# A nanobody against the strand and helix face of RelE

The nanobody covers a patch of the bacterial addiction module toxin RelE where an exposed strand near the N-terminus lies beside a helix. The strand offers backbone hydrogen bonds, while the helix presents a mixture of hydrophobic, amide and acidic side chains.

Target sequence: MSYQVEIAPAAVRQIKKLTPDIQQQVVQRLEELALEPRPDGVVKLSGSNSLYRVRLGAYRIIYQIQDNLLLVTVVKVGHRRDVYR

Starting nanobody: EVQLVESGGGLVQPGGSLRLSCAASGFTLDSSDTIHWVRRAPGKGEELVARIYPSNGDTYYADSVKGRFTISADISKNTAYLQMNSLRVEDTAVYYCARSVFSDLSGGGLLLSFHWGQGTLVTVSS

Predicted complex (target, then binder):
């Protein structure tokens, strides 16, 4: 059973600013998160219940997991230097 | 109704080959954002094995199968395939075909949904 992946409007806009190659890599990473929302290398963000981060090269994907809904919500996608701002 | 039906599994010796088929109904393959092959080995979680983007034919493979497996799609037959060569005992699993599709949400968000087949068993054994 896989999770659904919702991409918040701000994250959609952030993804659209990436090159087409990186956009495809982001989509592939999101498809992997649908199958396993807590992959090897995931970081649970402190001070937040249910927020997580995964790497994609120099980029980061920040998302929420709601296990009771089988839902991942992507809230930010960006370069590691910018994604926390 | 949206359905994906896998076939082509069976018993094969190490080093052998199999071709899996994933017949789609209720939608056209090219209406999907991706078609995936996923496997579940006994006692293990799901592993994404391969995916294809039907719109342009681009593919992705897990490192464990690169060079040995090939995913393809025949839009005219509404069927996706997984050619598995040089099979190993560790390839033993139930193989599932899955479809992903993005839907627009109000406010500019997107939803990625999966639809699953029922699976076909591949056993690699001497």
């Amino acid at each position: 059973m896989s999770y659904q992946v919702e991409i918040a409007p701000a994250a959609v806009r952030q993804i659209k600013k990436l090159t087409p190659d990186i956009q495809q890599q982001v989509v592939q990473r999101l498809e992997e998160l649908a199958l396993e929302p807590r992959p090897d290398g995931v970081v649970k963000l402190s001070g937040s219940n249910s927020l997580y981060r995964v790497r994609l090269g120099a980029y980061r994907i920040i998302y929420q997991i709601q296990d009771n809904l089988l839902l991942v919500t992507v809230v930010k996608v960006g370069h590691r230097r910018d994604v926390y701002r | 109704e949206v359905q994906l039906v896998e076939s082509g599994g069976g018993l094969v010796q190490p080093g052998g080959s199999l071709r899996l088929s994933c017949a789609a109904s209720g939608f056209t393959l090219d209406s999907s954002d991706t078609i995936h092959w996923v496997r579940r080995a006994p006692g293990k979680g799901e592993e994404l094995v391969a995916r294809i983007y039907p719109s342009n034919g681009d593919t992705y493979y897990a490192d464990s199968v690169k060079g040995r497996f090939t995913i393809s799609a025949d839009i005219s037959k509404n069927t996706a395939y997984l050619q598995m060569n040089s099979l190993r005992v560790e390839d033993t699993a139930v193989y599932y075909c899955a479809r992903s599709v993005f839907s627009d949400l109000s406010g500019g968000g997107l939803l990625l949904s999966f639809h699953w087949g029922q699976g076909t068993l591949v056993t690699v054994s001497s």

Numbering runs sequentially along each chain, without an antibody scheme. All structures here are computed, and every gain, loss or lack of effect is likewise an estimate, not a measurement.

In the starting model, binder CDR3 residues L110 and L112 pair backbone to backbone with target I7 and V5. On the helix, target E31 is surrounded by binder T34, H36, R51, S100, L112 and F114. The binder's framework reaches target L35 and the N-terminus.

## CDR3 along the target strand

The first mutant, G108D, has weaker predicted binding than the start, which remains the running best. Glycine and aspartate both only graze target P9 and V12, and the contacts gained elsewhere do not explain the loss. This stretch of CDR3 may need glycine's backbone freedom.

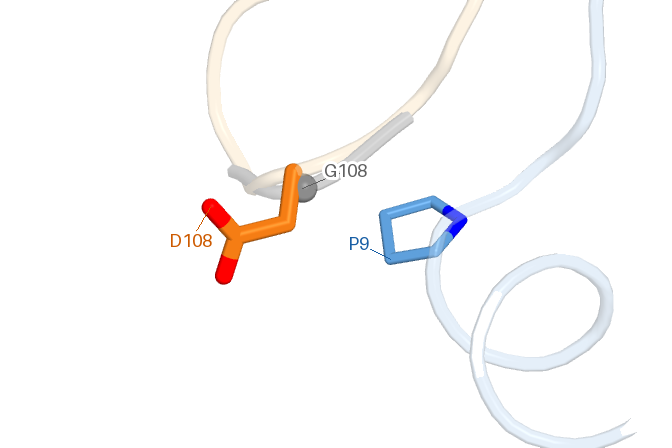
G108D near target P9, with the old side chain in gray, the new one in orange and the target in blue. In every panel, a dashed line is a polar contact in that particular model; some don't hold up in repeat predictions, and the text doesn't count them.

With T34S/S100D/L110D/L112F, predicted binding is much weaker, and the binder cannot be placed reliably. Originally, binder T34 and S100 hydrogen-bond to target E31, while both leucines cover hydrophobic surface. Aspartates beside target E31 and I7 look unfavorable, but no single substitution can be blamed.

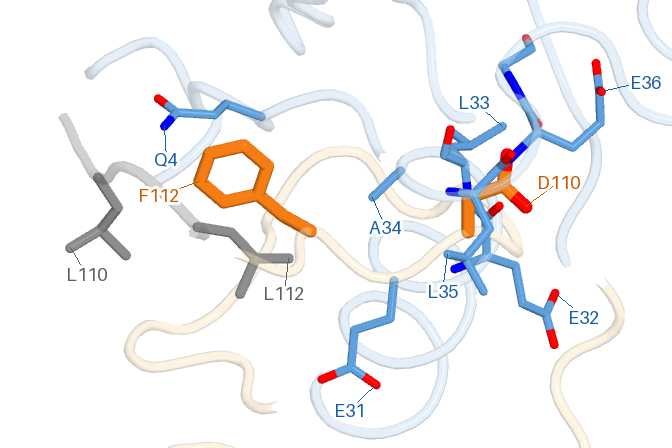
L112F and L110D laid onto the earlier pose, with target Q4 and E31 through P37.

R51T/L111I/S113M/F114L also makes predicted binding much weaker and leaves the pose uncertain. Threonine cannot reproduce the salt bridges from binder R51 to target E31 and E32, and the F114 ring that rests on target E31 and A34 is gone. Either loss could contribute.

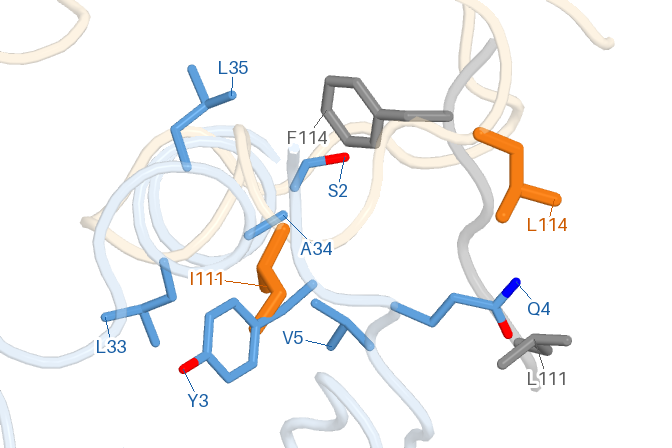
F114L and L111I superimposed on the earlier pose, near target S2 through V5 and L33 through L35.

L111K leaves predicted binding about the same, and the start is retained. The leucine lies across target Q4 and E6, whereas lysine only brushes the strand and forms no salt bridge with E6. That packing apparently contributes little.

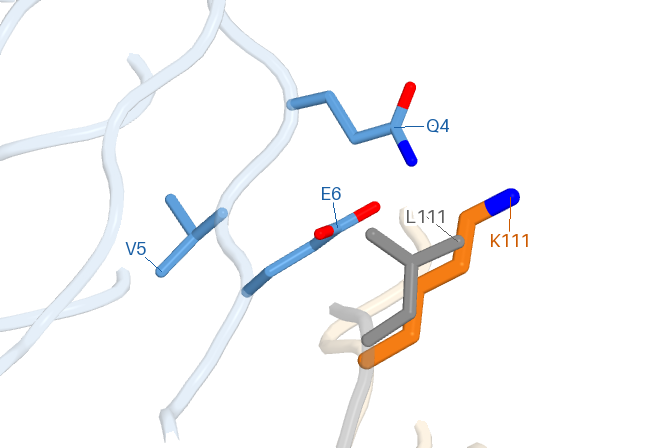
L111K beside target Q4, V5 and E6.

Predicted binding is much weaker for G109V/L112S, which yields no dependable pose. Binder G109 originally skims target I7 through P9, and L112 sits against target V5, L30 and E31. Valine may crowd the loop, and serine may leave the space between strand and helix unfilled.

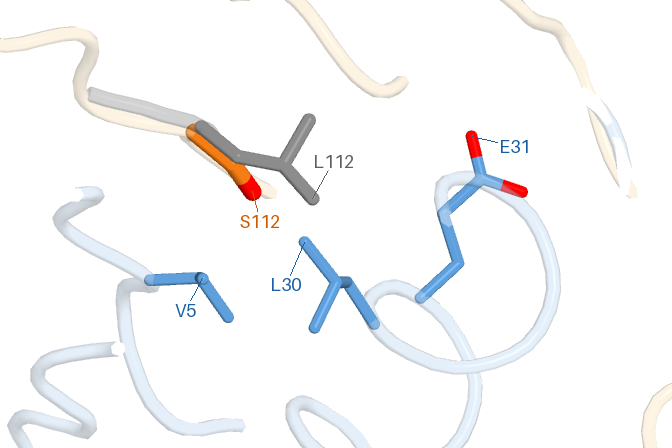
L112S with target V5, L30 and E31.

L105Y makes no appreciable difference to predicted binding and is not kept. Tyrosine preserves the leucine's contact with target E6 and adds a hydrogen bond to it, while binder W116 loses its packing against target S2. The new bond may do little more than replace one to water.

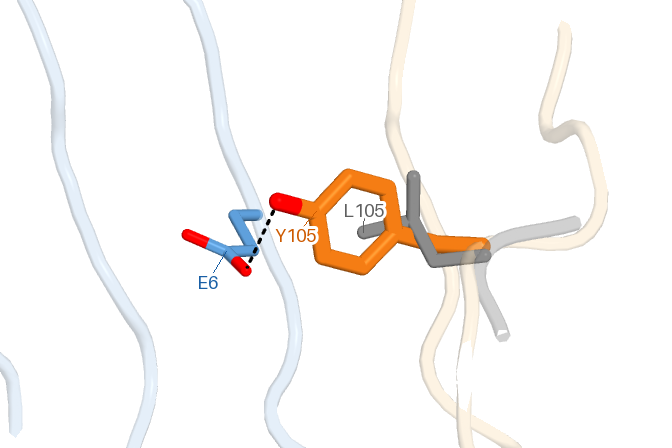
L105Y next to target E6.

For S100A/G108Y, predicted binding is weaker than for the start. Alanine gives up the serine's hydrogen bond to target E31, and binder T34 stops packing there. Tyrosine, despite its size, makes only glancing contact with target E6, I7 and P9. Both the missing hydroxyl and the missing glycine are plausible causes.

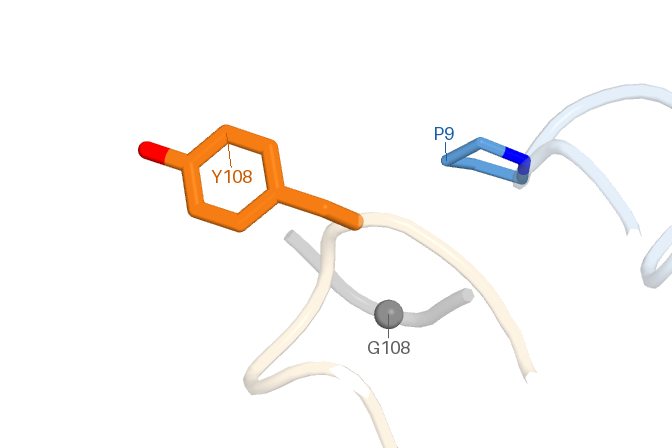
G108Y near target P9, with the old binder laid onto the new pose.

D58N/G107K/L111I/L112S gives much weaker predicted binding. Binder positions 58 and 107 stay peripheral, and I111 contacts the same residues as the leucine. Binder S112 keeps its backbone pairing with target V5 and adds hydrogen bonds to the strand, but no longer reaches target L30 or E31. Binder F114 also shifts from target E31 to L35. Extra polar bonds seem a poor exchange for hydrophobic contact with the helix, although L112S is not isolated here.

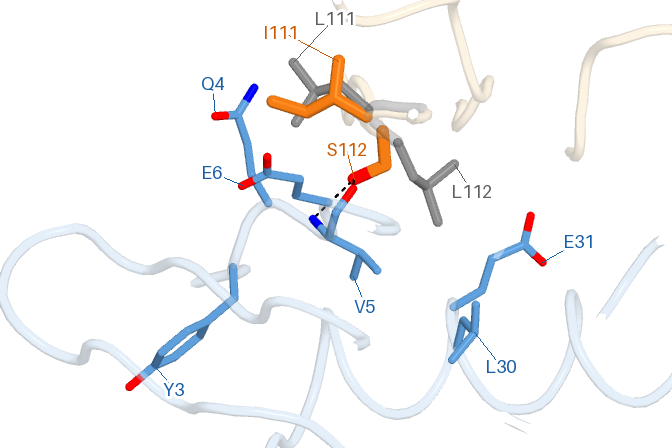
L112S and L111I against target Y3 through E6, L30 and E31.

G107M/G108V/G109Y/S113T likewise leaves predicted binding much weaker, without a trustworthy pose to inspect. In the start, still the running best, these glycines pass lightly over target P9. Making them all bulky may prevent the loop from turning into its strand pairing.

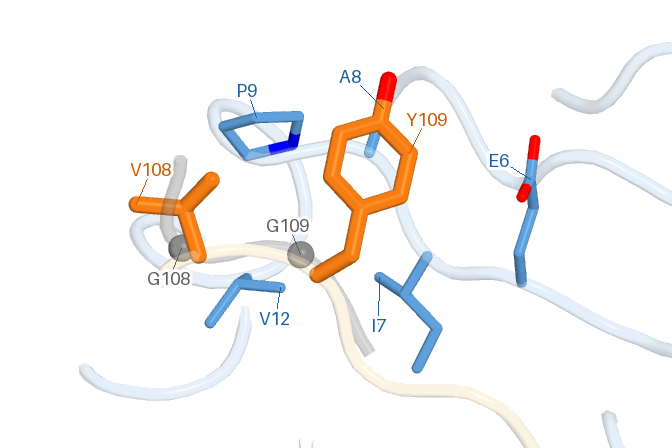
G109Y and G108V with target E6 through P9 and V12.

## Around the helix glutamate

S100R makes predicted binding stronger and becomes the running best. The serine's hydrogen bond to target E31 gives way to a salt bridge and side-chain packing. Binder T34 loses its hold on E31, and binder Y60 its packing against target Q28, so the new charge pairing appears to outweigh these losses.

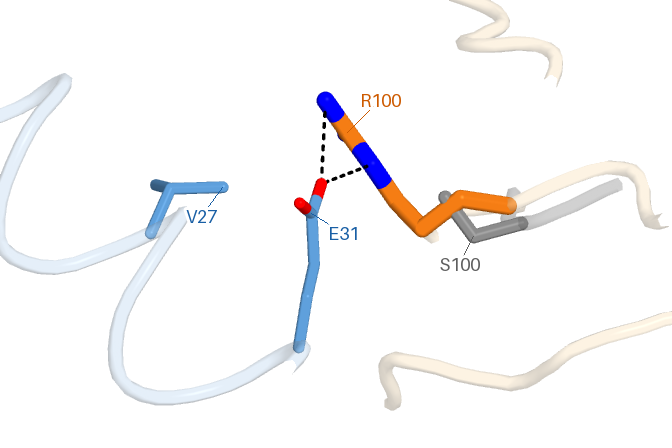
S100R beside target V27 and E31.

On that background, R51K/S113T gives stronger predicted binding again, and both substitutions are carried forward. Binder R51, which by now engages target Q28, becomes a lysine that forms a salt bridge with target E31. Threonine settles against target Q4, which serine had only brushed. Either could account for the gain.

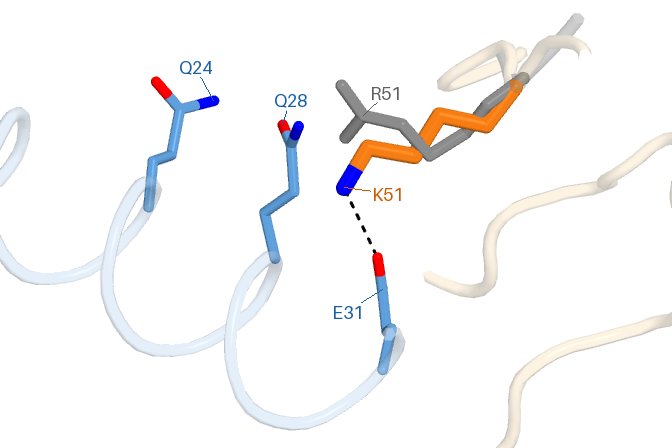
R51K among target Q24, Q28 and E31.

With T34R/K51R/R100T/S103T, predicted binding is stronger still, making this the running best. Where binder T34 had scarcely reached target E31, R34 forms a salt bridge with it, lies along target V27 and hydrogen-bonds to target Q24. Binder positions 51 and 100 surrender their salt bridges: R51 returns to target Q28, and T100 hydrogen-bonds to E31, as binder H36 now does too. Binder T103 has no lasting target contact. CDR1 may be a better place from which to deliver the positive charge, though the substitutions share the credit.

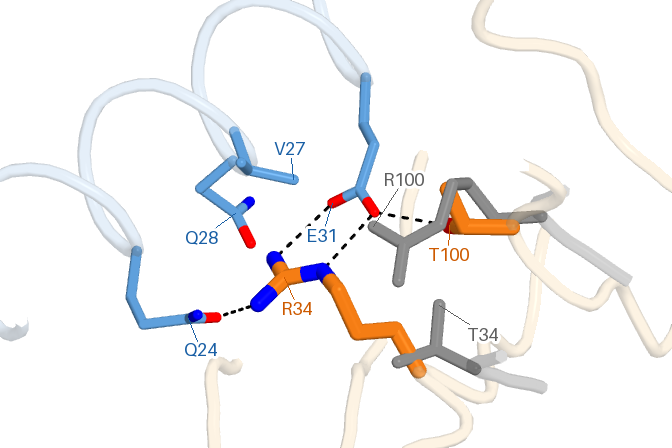
T34R and R100T facing target Q24, V27, Q28 and E31.

R51L/G108P has weaker predicted binding than this new running best. Leucine touches target Q28 but cannot supply the arginine's hydrogen bond, while proline makes closer contact with target P9 than glycine did. The cost could lie in the lost bond, a stiffer loop or both.

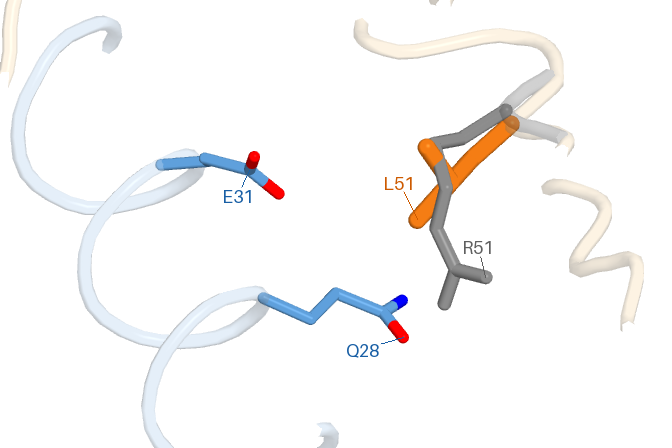
R51L near target Q28 and E31.

## Across the strand and helix

Predicted binding is also weaker with G109Y/L110I/L112M/F114Y. Binder Y109 spreads over target E6, A8 and P9, M112 reaches target V5 and L30, and Y114 adds a hydrogen bond to the backbone of target E31. The strand pairing survives, but binder I110 loses side-chain contact with target I7, and binder L105 leaves target E6. The contacts offer no clear explanation, and the added ones may conceal strain in the loop.

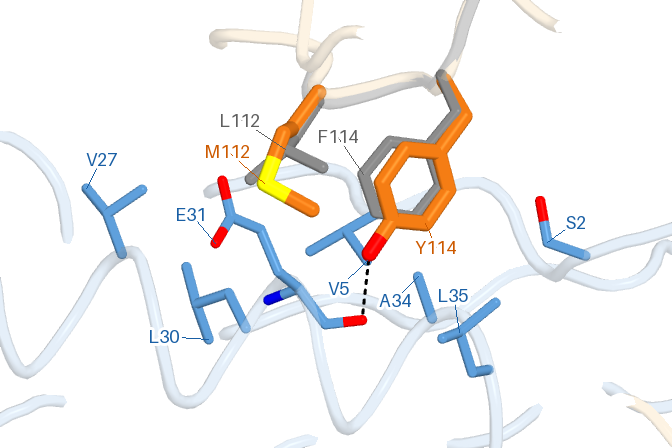
L112M and F114Y with target residues including V5, L30, E31, A34 and L35.

T100L alone makes predicted binding much weaker. Leucine still lies against target E31 but cannot hydrogen-bond to it. Binder R34 also loses its bond to target Q24, although binder R51 gains a salt bridge to E31. Covering a carboxylate with a bulky nonpolar group is probably costly, a reading consistent with serine, threonine and arginine all being accommodated here.

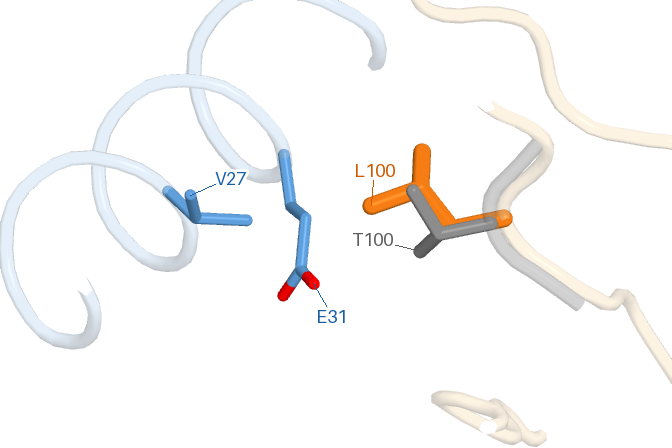
T100L against target V27 and E31.

G109V/L110W/T113S/F114N results in much weaker predicted binding. Valine adds contact with target E6 and P9, and tryptophan keeps the backbone pairing while extending to target K16. However, serine loosens the contact with target Q4, and asparagine abandons the phenylalanine's packing across target E31, A34 and L35. Loss of that ring is a plausible contributor, as is crowding at binder position 109.

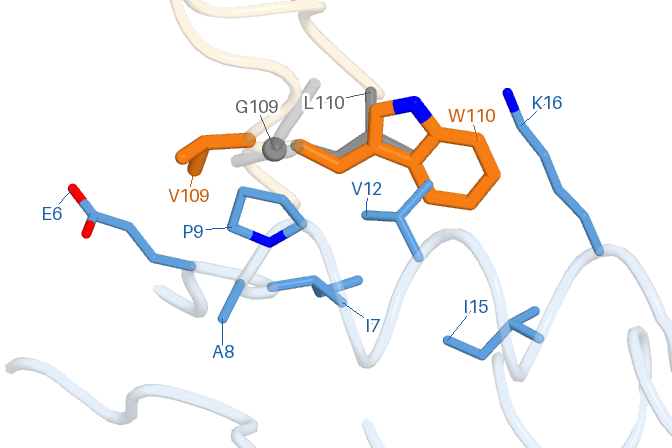
L110W and G109V beside target E6 through P9, V12, I15 and K16.

For R34D/R51N/L112I/F114M, predicted binding is again much weaker, so the running best stands. Aspartate replaces the arginine's salt bridge with a negative charge close to target E31. Binder N51 still hydrogen-bonds to target Q28 and I112 still pairs with target V5, but M114 no longer covers target A34 and L35. Repulsion is the most obvious suspect, though it is not tested separately.

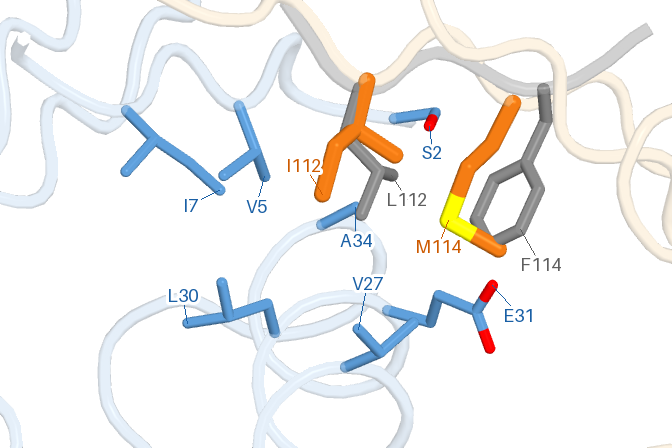
L112I and F114M with target residues including V5, L30, E31 and A34.

## The interface as a whole

The best design overall is the one reached with T34R/K51R/R100T/S103T. Its net difference from the start is T34R/S100T/S103T/S113T, its predicted binding is much stronger, and its interface is modelled with confidence.

Final nanobody: EVQLVESGGGLVQPGGSLRLSCAASGFTLDSSDRIHWVRRAPGKGEELVARIYPSNGDTYYADSVKGRFTISADISKNTAYLQMNSLRVEDTAVYYCARTVFTDLSGGGLLLTFHWGQGTLVTVSS

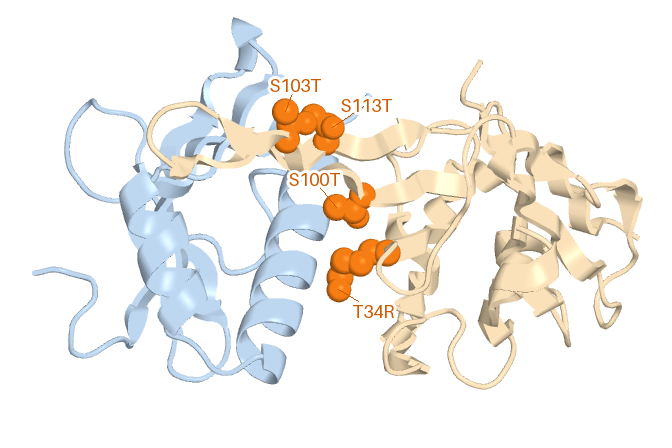
The final complex, with RelE in pale blue, the nanobody in pale orange and side chains that differ from the start as orange spheres.

On the helix, the predictions favor surrounding target E31 with a positive charge and hydrogen-bond donors, supplied here by binder R34, H36 and T100. They also favor a basic side chain at binder position 51, within reach of target Q28 or E31. Leucine at binder position 100 is clearly disfavored, and mutants carrying an acid at 34 or 100 fare poorly.

Along the strand, they favor backbone pairing of binder positions 110 and 112 with target I7 and V5, with leucine at both, and phenylalanine at binder position 114 to cover target A34 and L35. Binder positions 105 and 111 tolerate some change. Every mutant that replaces a glycine at binder positions 107 to 109 has weaker predicted binding. Most of this evidence comes from combined substitutions, but it argues against adding bulk to that turn or placing small polar side chains at 110, 112 or 114.